# Editing a minibinder against a Terriglobia TFIIB-type domain-containing protein

The target is a TFIIB-type domain-containing protein from Terriglobia.

Target sequence: MKTRKLEIACPQCGSKEVFYSCTPGCCFNHVCSDCGTTFEPATTATGRTAQGIIPPDPLPDATDPTAECARCTSTEVYMTPDGACVCAKCGSLLTLELTEIAPG

Starting binder: NPPGPFEFSEREIRELREMLLNVRGVSEEELEELMRLFYRVRDVLEENRVRTEKDFFRVLKENLSEEEKELFYRYLYHPFIDKLRAWRAAQ

A model of the two together, with the target as the first chain:
């Protein structure tokens, strides 16, 4: 199954100018550079798995959107051809939810 | 002139350098590039008298190249946005 890097749009304004703004293992905060909305993607396991997962080529850059697999905590989470999410480490099929974070 | 939100102490700058080298694992050469960007961003934000988050994102979009934005959001975003948010909370 050939995959592509995650595509995430700002939940507030719809912009794709979204940056992963944290360190892996520390947080999963993303920022929209057009409106400043901060949000965190989360995954939920569907209970289904896939095999033969081919990661994107090239792999995502450090500021490309990332998410944590709900089953195995891997950050090798990519888009399937049909627009769902899959973990390349454990094969879990995932759904993606975006949660806005209040600034403070 | 009253102090703006983007004043960093010598200790804060030292802590940022240590975080970049020791936690984020950048090379010494990358560190010097990032510190040049840090001071450039500080100067741009001060020159534009940035006081709101709306102006913060607008000014950075208008003044940083695509390469500079990638480096900024990867490494420097939290130091600057946290300063602005703390300053605004104290007003």
């Amino acid at each position: 199954m050939k995959t592509r890097k995650l595509e995430i749009a700002c939940p507030q304004c719809g912009s794709k100018e979204v940056f992963y703004s944290c360190t892996p293992g520390c947080c999963f905060n993303h920022v929209c550079s057009d409106c400043g909305t901060t949000f965190e993607p989360a995954t939920t396991a569907t209970g289904r798995t896939a095999q033969g997962i081919i990661p994107p080529d090239p792999l995502p850059d450090a500021t490309d959107p990332t998410a944590e697999c709900a089953r195995c905590t891997s950050t090798e989470v990519y888009m399937t051809p049909d627009g769902a999410c899959v973990c390349a480490k454990c094969g879990s099929l995932l759904t993606l939810e975006l949660t806005e974070i209040a600034p403070g | 002139n009253p102090p703006g939100p983007f004043e960093f102490s010598e200790r804060e700058i030292r802590e940022l350098r240590e975080m970049l080298l020791n936690v984020r694992g950048v090379s010494e050469e990358e560190l010097e590039e990032l510190m040049r960007l840090f001071y450039r961003v500080r100067d741009v934000l001060e020159e534009n008298r940035v006081r709101t988050e709306k102006d913060f994102f607008r000014v950075l979009k208008e003044n940083l190249s695509e390469e500079e934005k990638e480096l900024f959001y990867r490494y420097l975003y939290h130091p600057f946005i946290d300063k602005l948010r703390a300053w605004r909370a104290a007003q």

All structures and binding effects here come from computation, not measurement.

## Round 1: K61Y and Y73Q

The predicted outcome of K61Y with Y73Q is a loss of target engagement. In the starting binder, K61 on helix 3 forms a salt bridge with target D34, and Y73 on helix 4 rests against target F19, V31 and S33. The variant cannot be placed reliably on the target. Losing either the charge pair or the ring could be responsible, and the starting design remains the current lead.

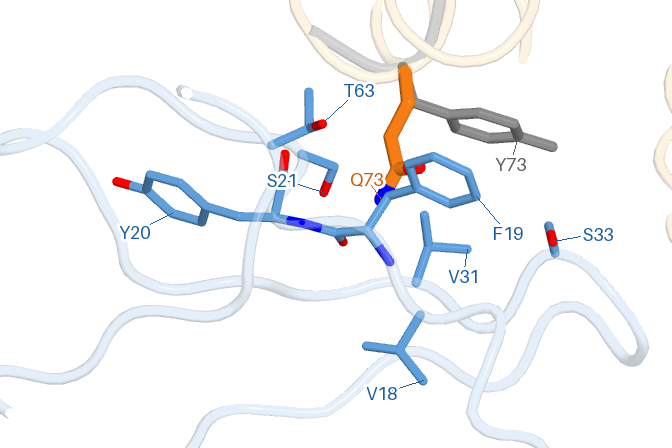
Y73Q overlaid on the earlier pose, with the old side chain gray, the new one orange and target residues, including F19, V31 and S33, blue. Each close-up shows one of several predicted models, with close polar atoms joined by dashes; the text goes by what most predictions agree on, which may be fewer bonds.

## Round 2: Y73T

For binding to the target, Y73T is predicted to be detrimental. No dependable bound arrangement emerges, and this time position 73 alone is responsible. Threonine keeps a hydroxyl but is probably too short to cover target F19, V31 and S33 as the ring does.

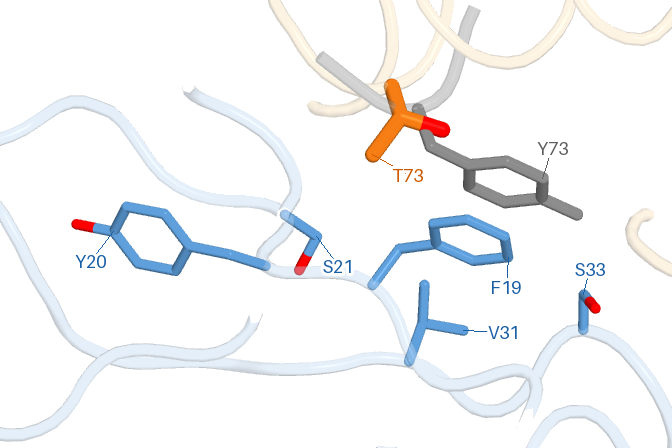
Y73T beside target F19, V31 and S33.

## Round 3: R74Y and Y77L

Modelled affinity with R74Y and Y77L is compromised. On helix 4 of the current lead, R74 lies against target A62 and T63, while Y77 meets target S21 and V31. The variant has no trustworthy placement, so its contacts cannot show which edit does the harm. Neither is kept.

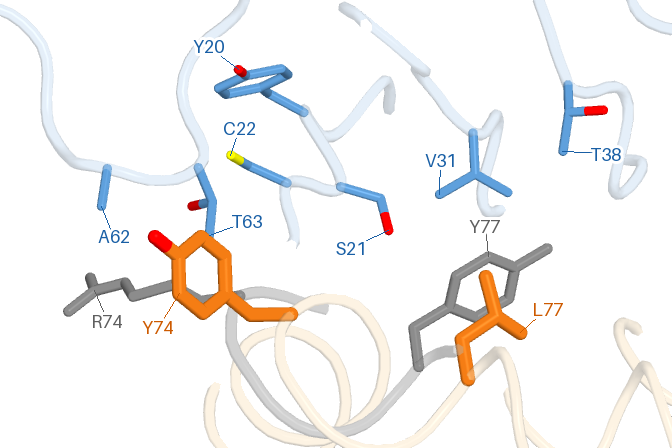
R74Y and Y77L near target S21, V31, A62 and T63.

## Round 4: K61Q and R74V

K61Q with R74V leaves an about equally good binder in the prediction. Q61 gives up the salt bridge and only grazes target E17, S33 and D34, while V74 holds target T63 but loses A62. Elsewhere, binder K69 gains a salt bridge with target E17, and binder E70 reaches target T63. These gains may offset the losses. The current lead stands.

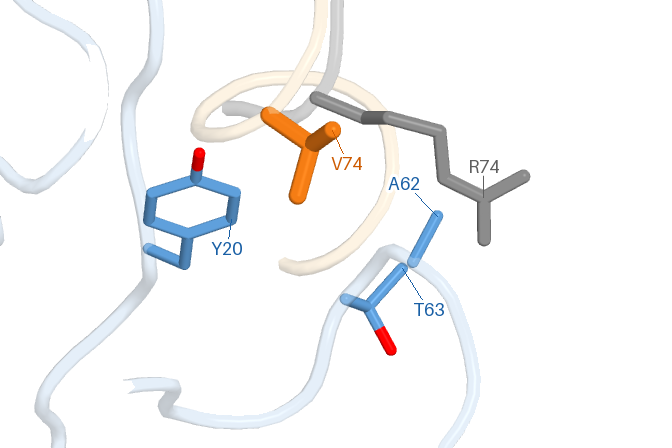
R74V with target Y20, A62 and T63.

## Round 5: Y73I

The computed outcome of Y73I for target engagement is a loss. Isoleucine is hydrophobic, yet the binder finds no convincing fit. Greasiness alone seems insufficient over target F19, V31 and S33, where a broad, flat ring may sit better than a compact, branched side chain.

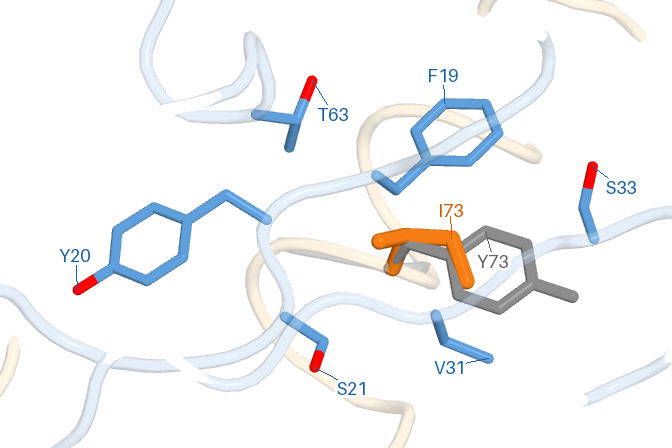
Y73I overlaid on the earlier pose, near target F19, V31 and S33.

## Round 6: E53D and Y73L

For predicted binding, E53D with Y73L is detrimental. The bound position again becomes uncertain. Binder E53, on helix 3, has no lasting target contact, so removing the Y73 ring is the likelier cause, although the pair does not isolate it.

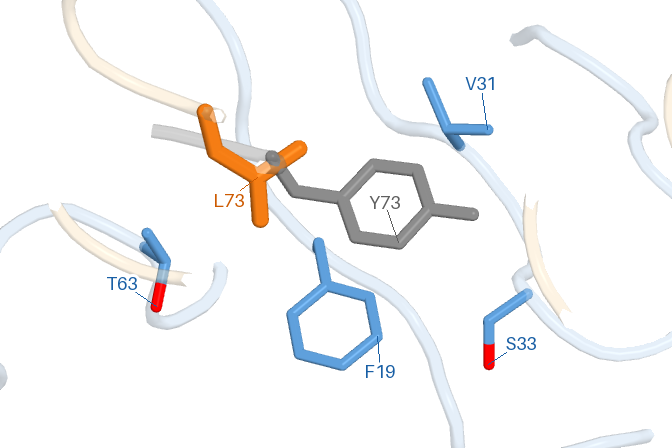
Y73L among target F19, V31, S33 and T63.

## Round 7: R74Y and Y77F

Expected affinity with R74Y and Y77F is greatly improved. Where R74 met target A62 and T63, Y74 lies against Y20, C22 and T63. F77 keeps target V31 and lets go of S21. Binder V23 and R24 also gain contact with target P24, and R24 hydrogen-bonds to the backbone of target C22.

This variant differs from that of round 3 only in having phenylalanine rather than leucine at 77, which suggests that an aromatic ring matters there, at least alongside Y74. How the gain divides between the two edits is unresolved. Both carry forward into the new current lead.

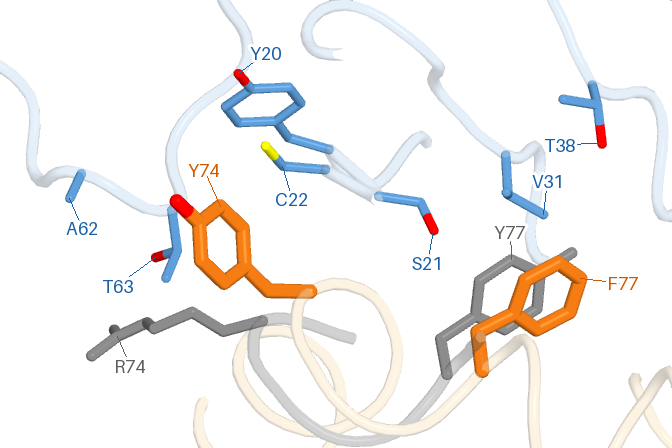
R74Y and Y77F with target Y20, C22, V31 and T63.

## Round 8: Y74Q and H78W

Y74Q with H78W is predicted to leave a far weaker binder. Q74 touches target A62 and T63 but loses Y20 and C22. On helix 4, W78 trades the histidine's contact with target T23 for hydrogen bonding to S21.

Binder R24 also loses its hydrogen bond to target C22, binder E66 leaves target F19, and binder K69 loses its salt bridge to target E17. Binder E70 now sits near the like-charged target D61. The new hydrogen bonding apparently cannot repay this wider disruption, and both edits are dropped.

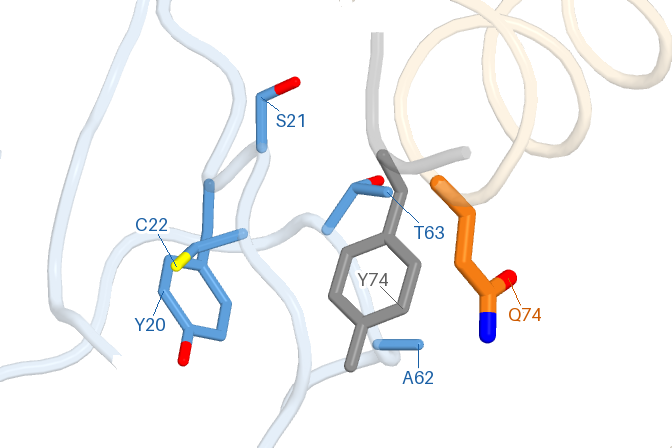
Y74Q near target Y20, C22, A62 and T63.

## Round 9: K61R and Y74R

The modelled outcome of K61R with Y74R is a large loss of engagement. No reliable complex results. Arginine at 61 keeps the charge that pairs with target D34, so suspicion falls more on removing the Y74 ring from target Y20 and C22, though the effects are not separated.

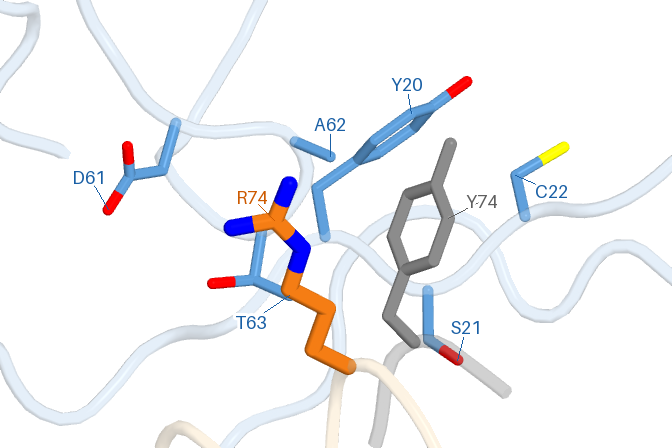
Y74R beside target Y20, C22, D61 and T63.

## Round 10: E70Q and R85Q

For computed binding, E70Q with R85Q is roughly neutral. Both sit on helix 4. E70 leans on target F19 but lies near the negative charge of target D64, whereas Q70 keeps F19 and hydrogen-bonds to target T63 and D64. Q85 loses a faint contact with target P103 and G104. The contacts do not explain why the friendlier chemistry at 70 brings no net gain, and neither edit is kept.

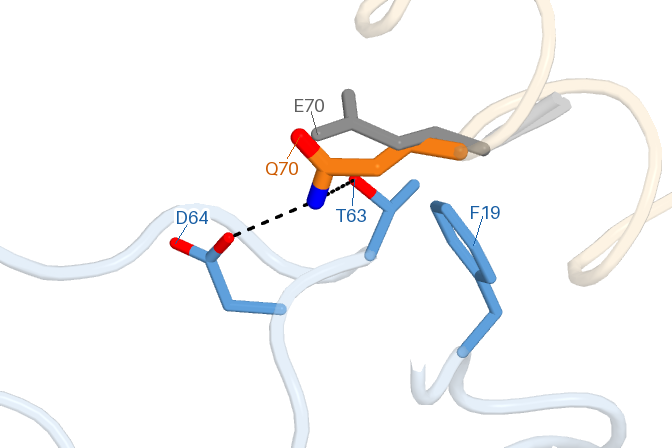
E70Q with target F19, T63 and D64.

## Round 11: E70L and Y73Q

Predicted affinity with E70L and Y73Q is severely compromised. Both original residues touch target F19, and in the current lead Y73 also covers target V31 and S33 and makes a backbone hydrogen bond to target S21. The variant has no credible bound position. This fits the earlier sensitivity of Y73, while L70 cannot be judged separately.

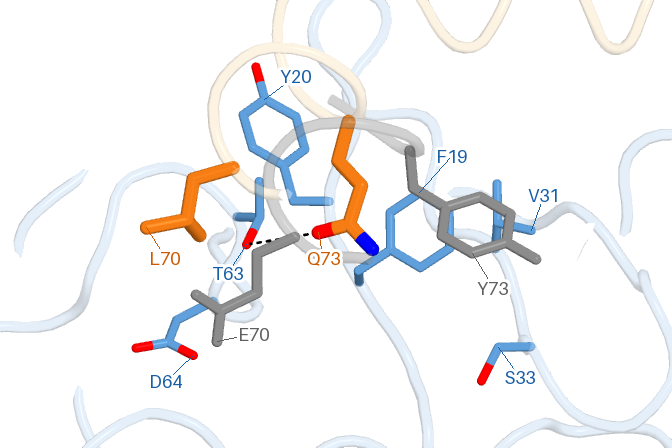
Y73Q and E70L near target F19, V31, S33 and D64.

## Round 12: E70D and R85K

E70D with R85K is expected to leave a weaker binder. D70 only skims target F19 and T63, and binder E66 loses F19 too. K85 stays marginal, brushing target G104. Thinner coverage of F19 with the shorter acid is a plausible cause, though not an isolated one.

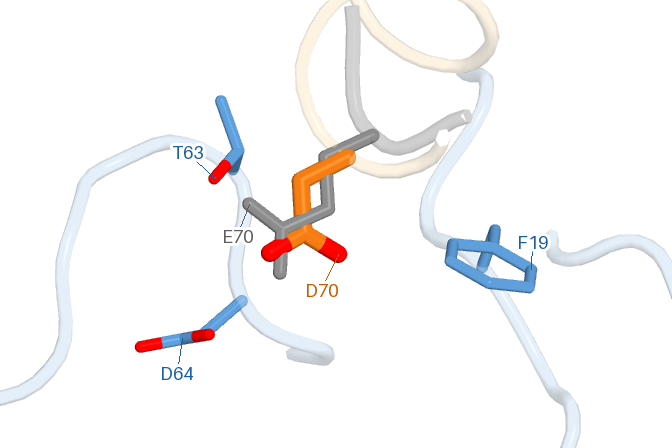
E70D beside target F19, T63 and D64.

## Round 13: F57N and Y73Q

The predicted outcome of F57N with Y73Q is a large loss of engagement. F57 on helix 3 covers target V31, S33 and G36, sharing V31 and S33 with binder Y73. With both rings replaced by polar amides, no clear binding mode remains, probably because this patch loses much of its nonpolar cover.

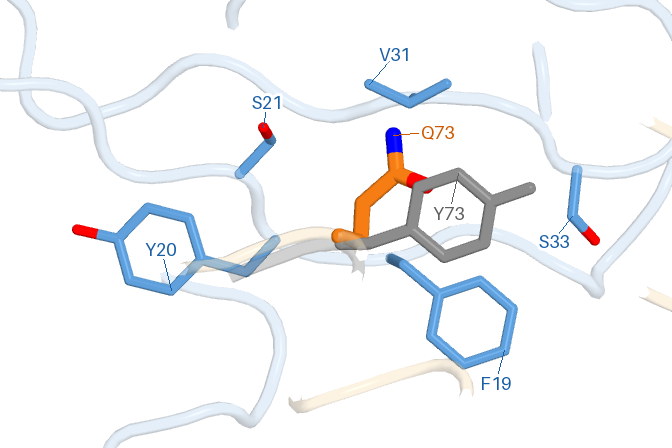
Y73Q overlaid on the earlier pose, with target F19, S21, V31 and S33.

## Round 14: F57H and K61Y

For modelled binding, F57H with K61Y is strongly detrimental. The binder cannot be placed with confidence even though Y73 is intact. Histidine offers target V31 a smaller, more polar ring, and tyrosine cannot form the salt bridge to target D34. Since round 4 tolerates losing that bridge, polarity at 57 or bulk at 61 may matter more.

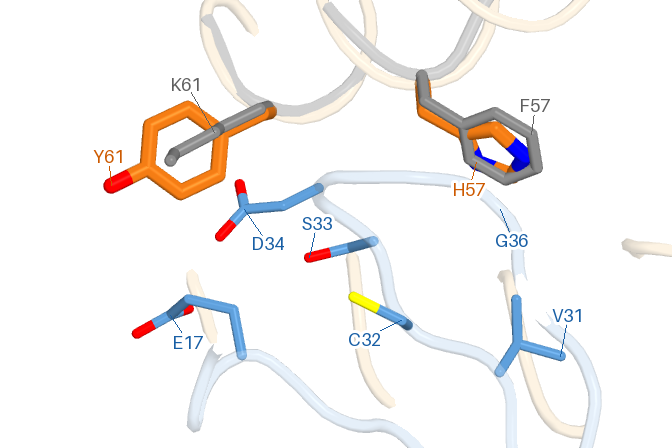
F57H and K61Y overlaid on the earlier pose, near target V31, S33, D34 and G36.

## Round 15: E66K and D82R

Computed affinity with E66K and D82R is improved. On helix 4, E66 rests on target F19 but sits near the acidic target E17. K66 removes that like-charge pairing while only brushing F19. Position 82, on the same helix, has no persistent contact before or after. Relief of repulsion is a reasonable explanation, and either edit could add longer-range attraction to the target's acidic residues. Both join the current lead.

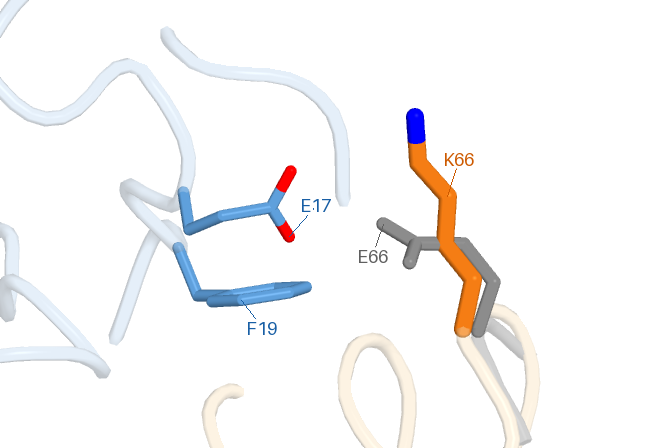
E66K with target E17 and F19.

## Round 16: E70P

E70P leaves an about equally good binder in the model. Proline keeps the contact with target F19 and removes the negative charge beside target D64. It may also strain the helix, but together with round 10 this suggests that merely neutralizing position 70 gains little. The edit is not carried forward.

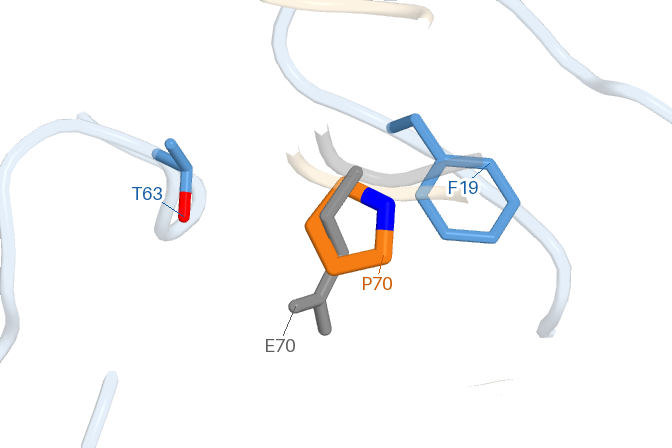
E70P beside target F19 and T63.

## Round 17: E70K

The predicted outcome of E70K for target engagement is an improvement. K70 lies along target F19 and T63 and forms salt bridges with target D61 and D64, despite approaching the positive target K5. Binder Y74 gains target T23, and binder H78 hydrogen-bonds to the backbone of target S21, while binder M19, V23 and R24 lose target P24.

Lysine probably helps because it keeps the F19 contact and turns repulsion into charge attraction, which glutamine, proline and aspartate cannot do. The edit is kept.

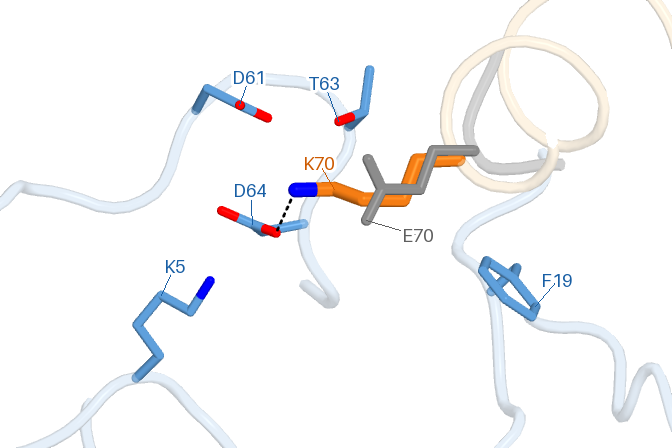
E70K among target K5, F19, D61, T63 and D64.

## The final design and what the target wants

The best design overall comes from round 17. It carries E66K, E70K, R74Y, Y77F and D82R, and is predicted to bind far better than the start, with a confidently modelled interface.

Final binder: NPPGPFEFSEREIRELREMLLNVRGVSEEELEELMRLFYRVRDVLEENRVRTEKDFFRVLKENLSKEEKKLFYYYLFHPFIRKLRAWRAAQ

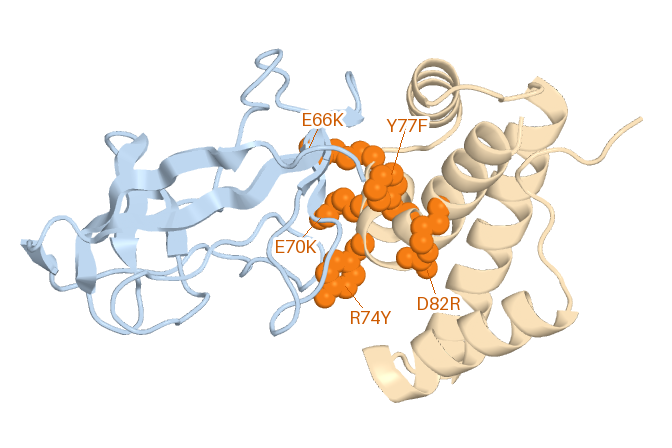
The whole final complex, with the target pale blue, the binder pale orange and side chains that differ from the start as orange spheres.

The predictions favor an aromatic center on binder helices 3 and 4. Y73 covers target F19, V31 and S33, with F57 beside it on target V31, S33 and G36. Y74 spreads across target Y20, C22, T23, P24, A62 and T63, hydrogen-bonding to T23 and, backbone to backbone, to Y20. Alongside Y74, phenylalanine is favored over leucine at 77, although F77 is not among the final direct contacts. Binder H78 adds a hydrogen bond to the backbone of target S21.

Around this center, the predictions favor positive binder side chains facing target acids: K61 with D34, K69 with E17, and K70 with D61 and D64. K66 and R82 are favored as a pair. The predictions argue most directly against nonaromatic replacements for Y73 and against leaving an acid at 70. On the evidence of paired edits, they also discourage an acid at 66, polar replacements for F57 or Y74, and tyrosine at 61.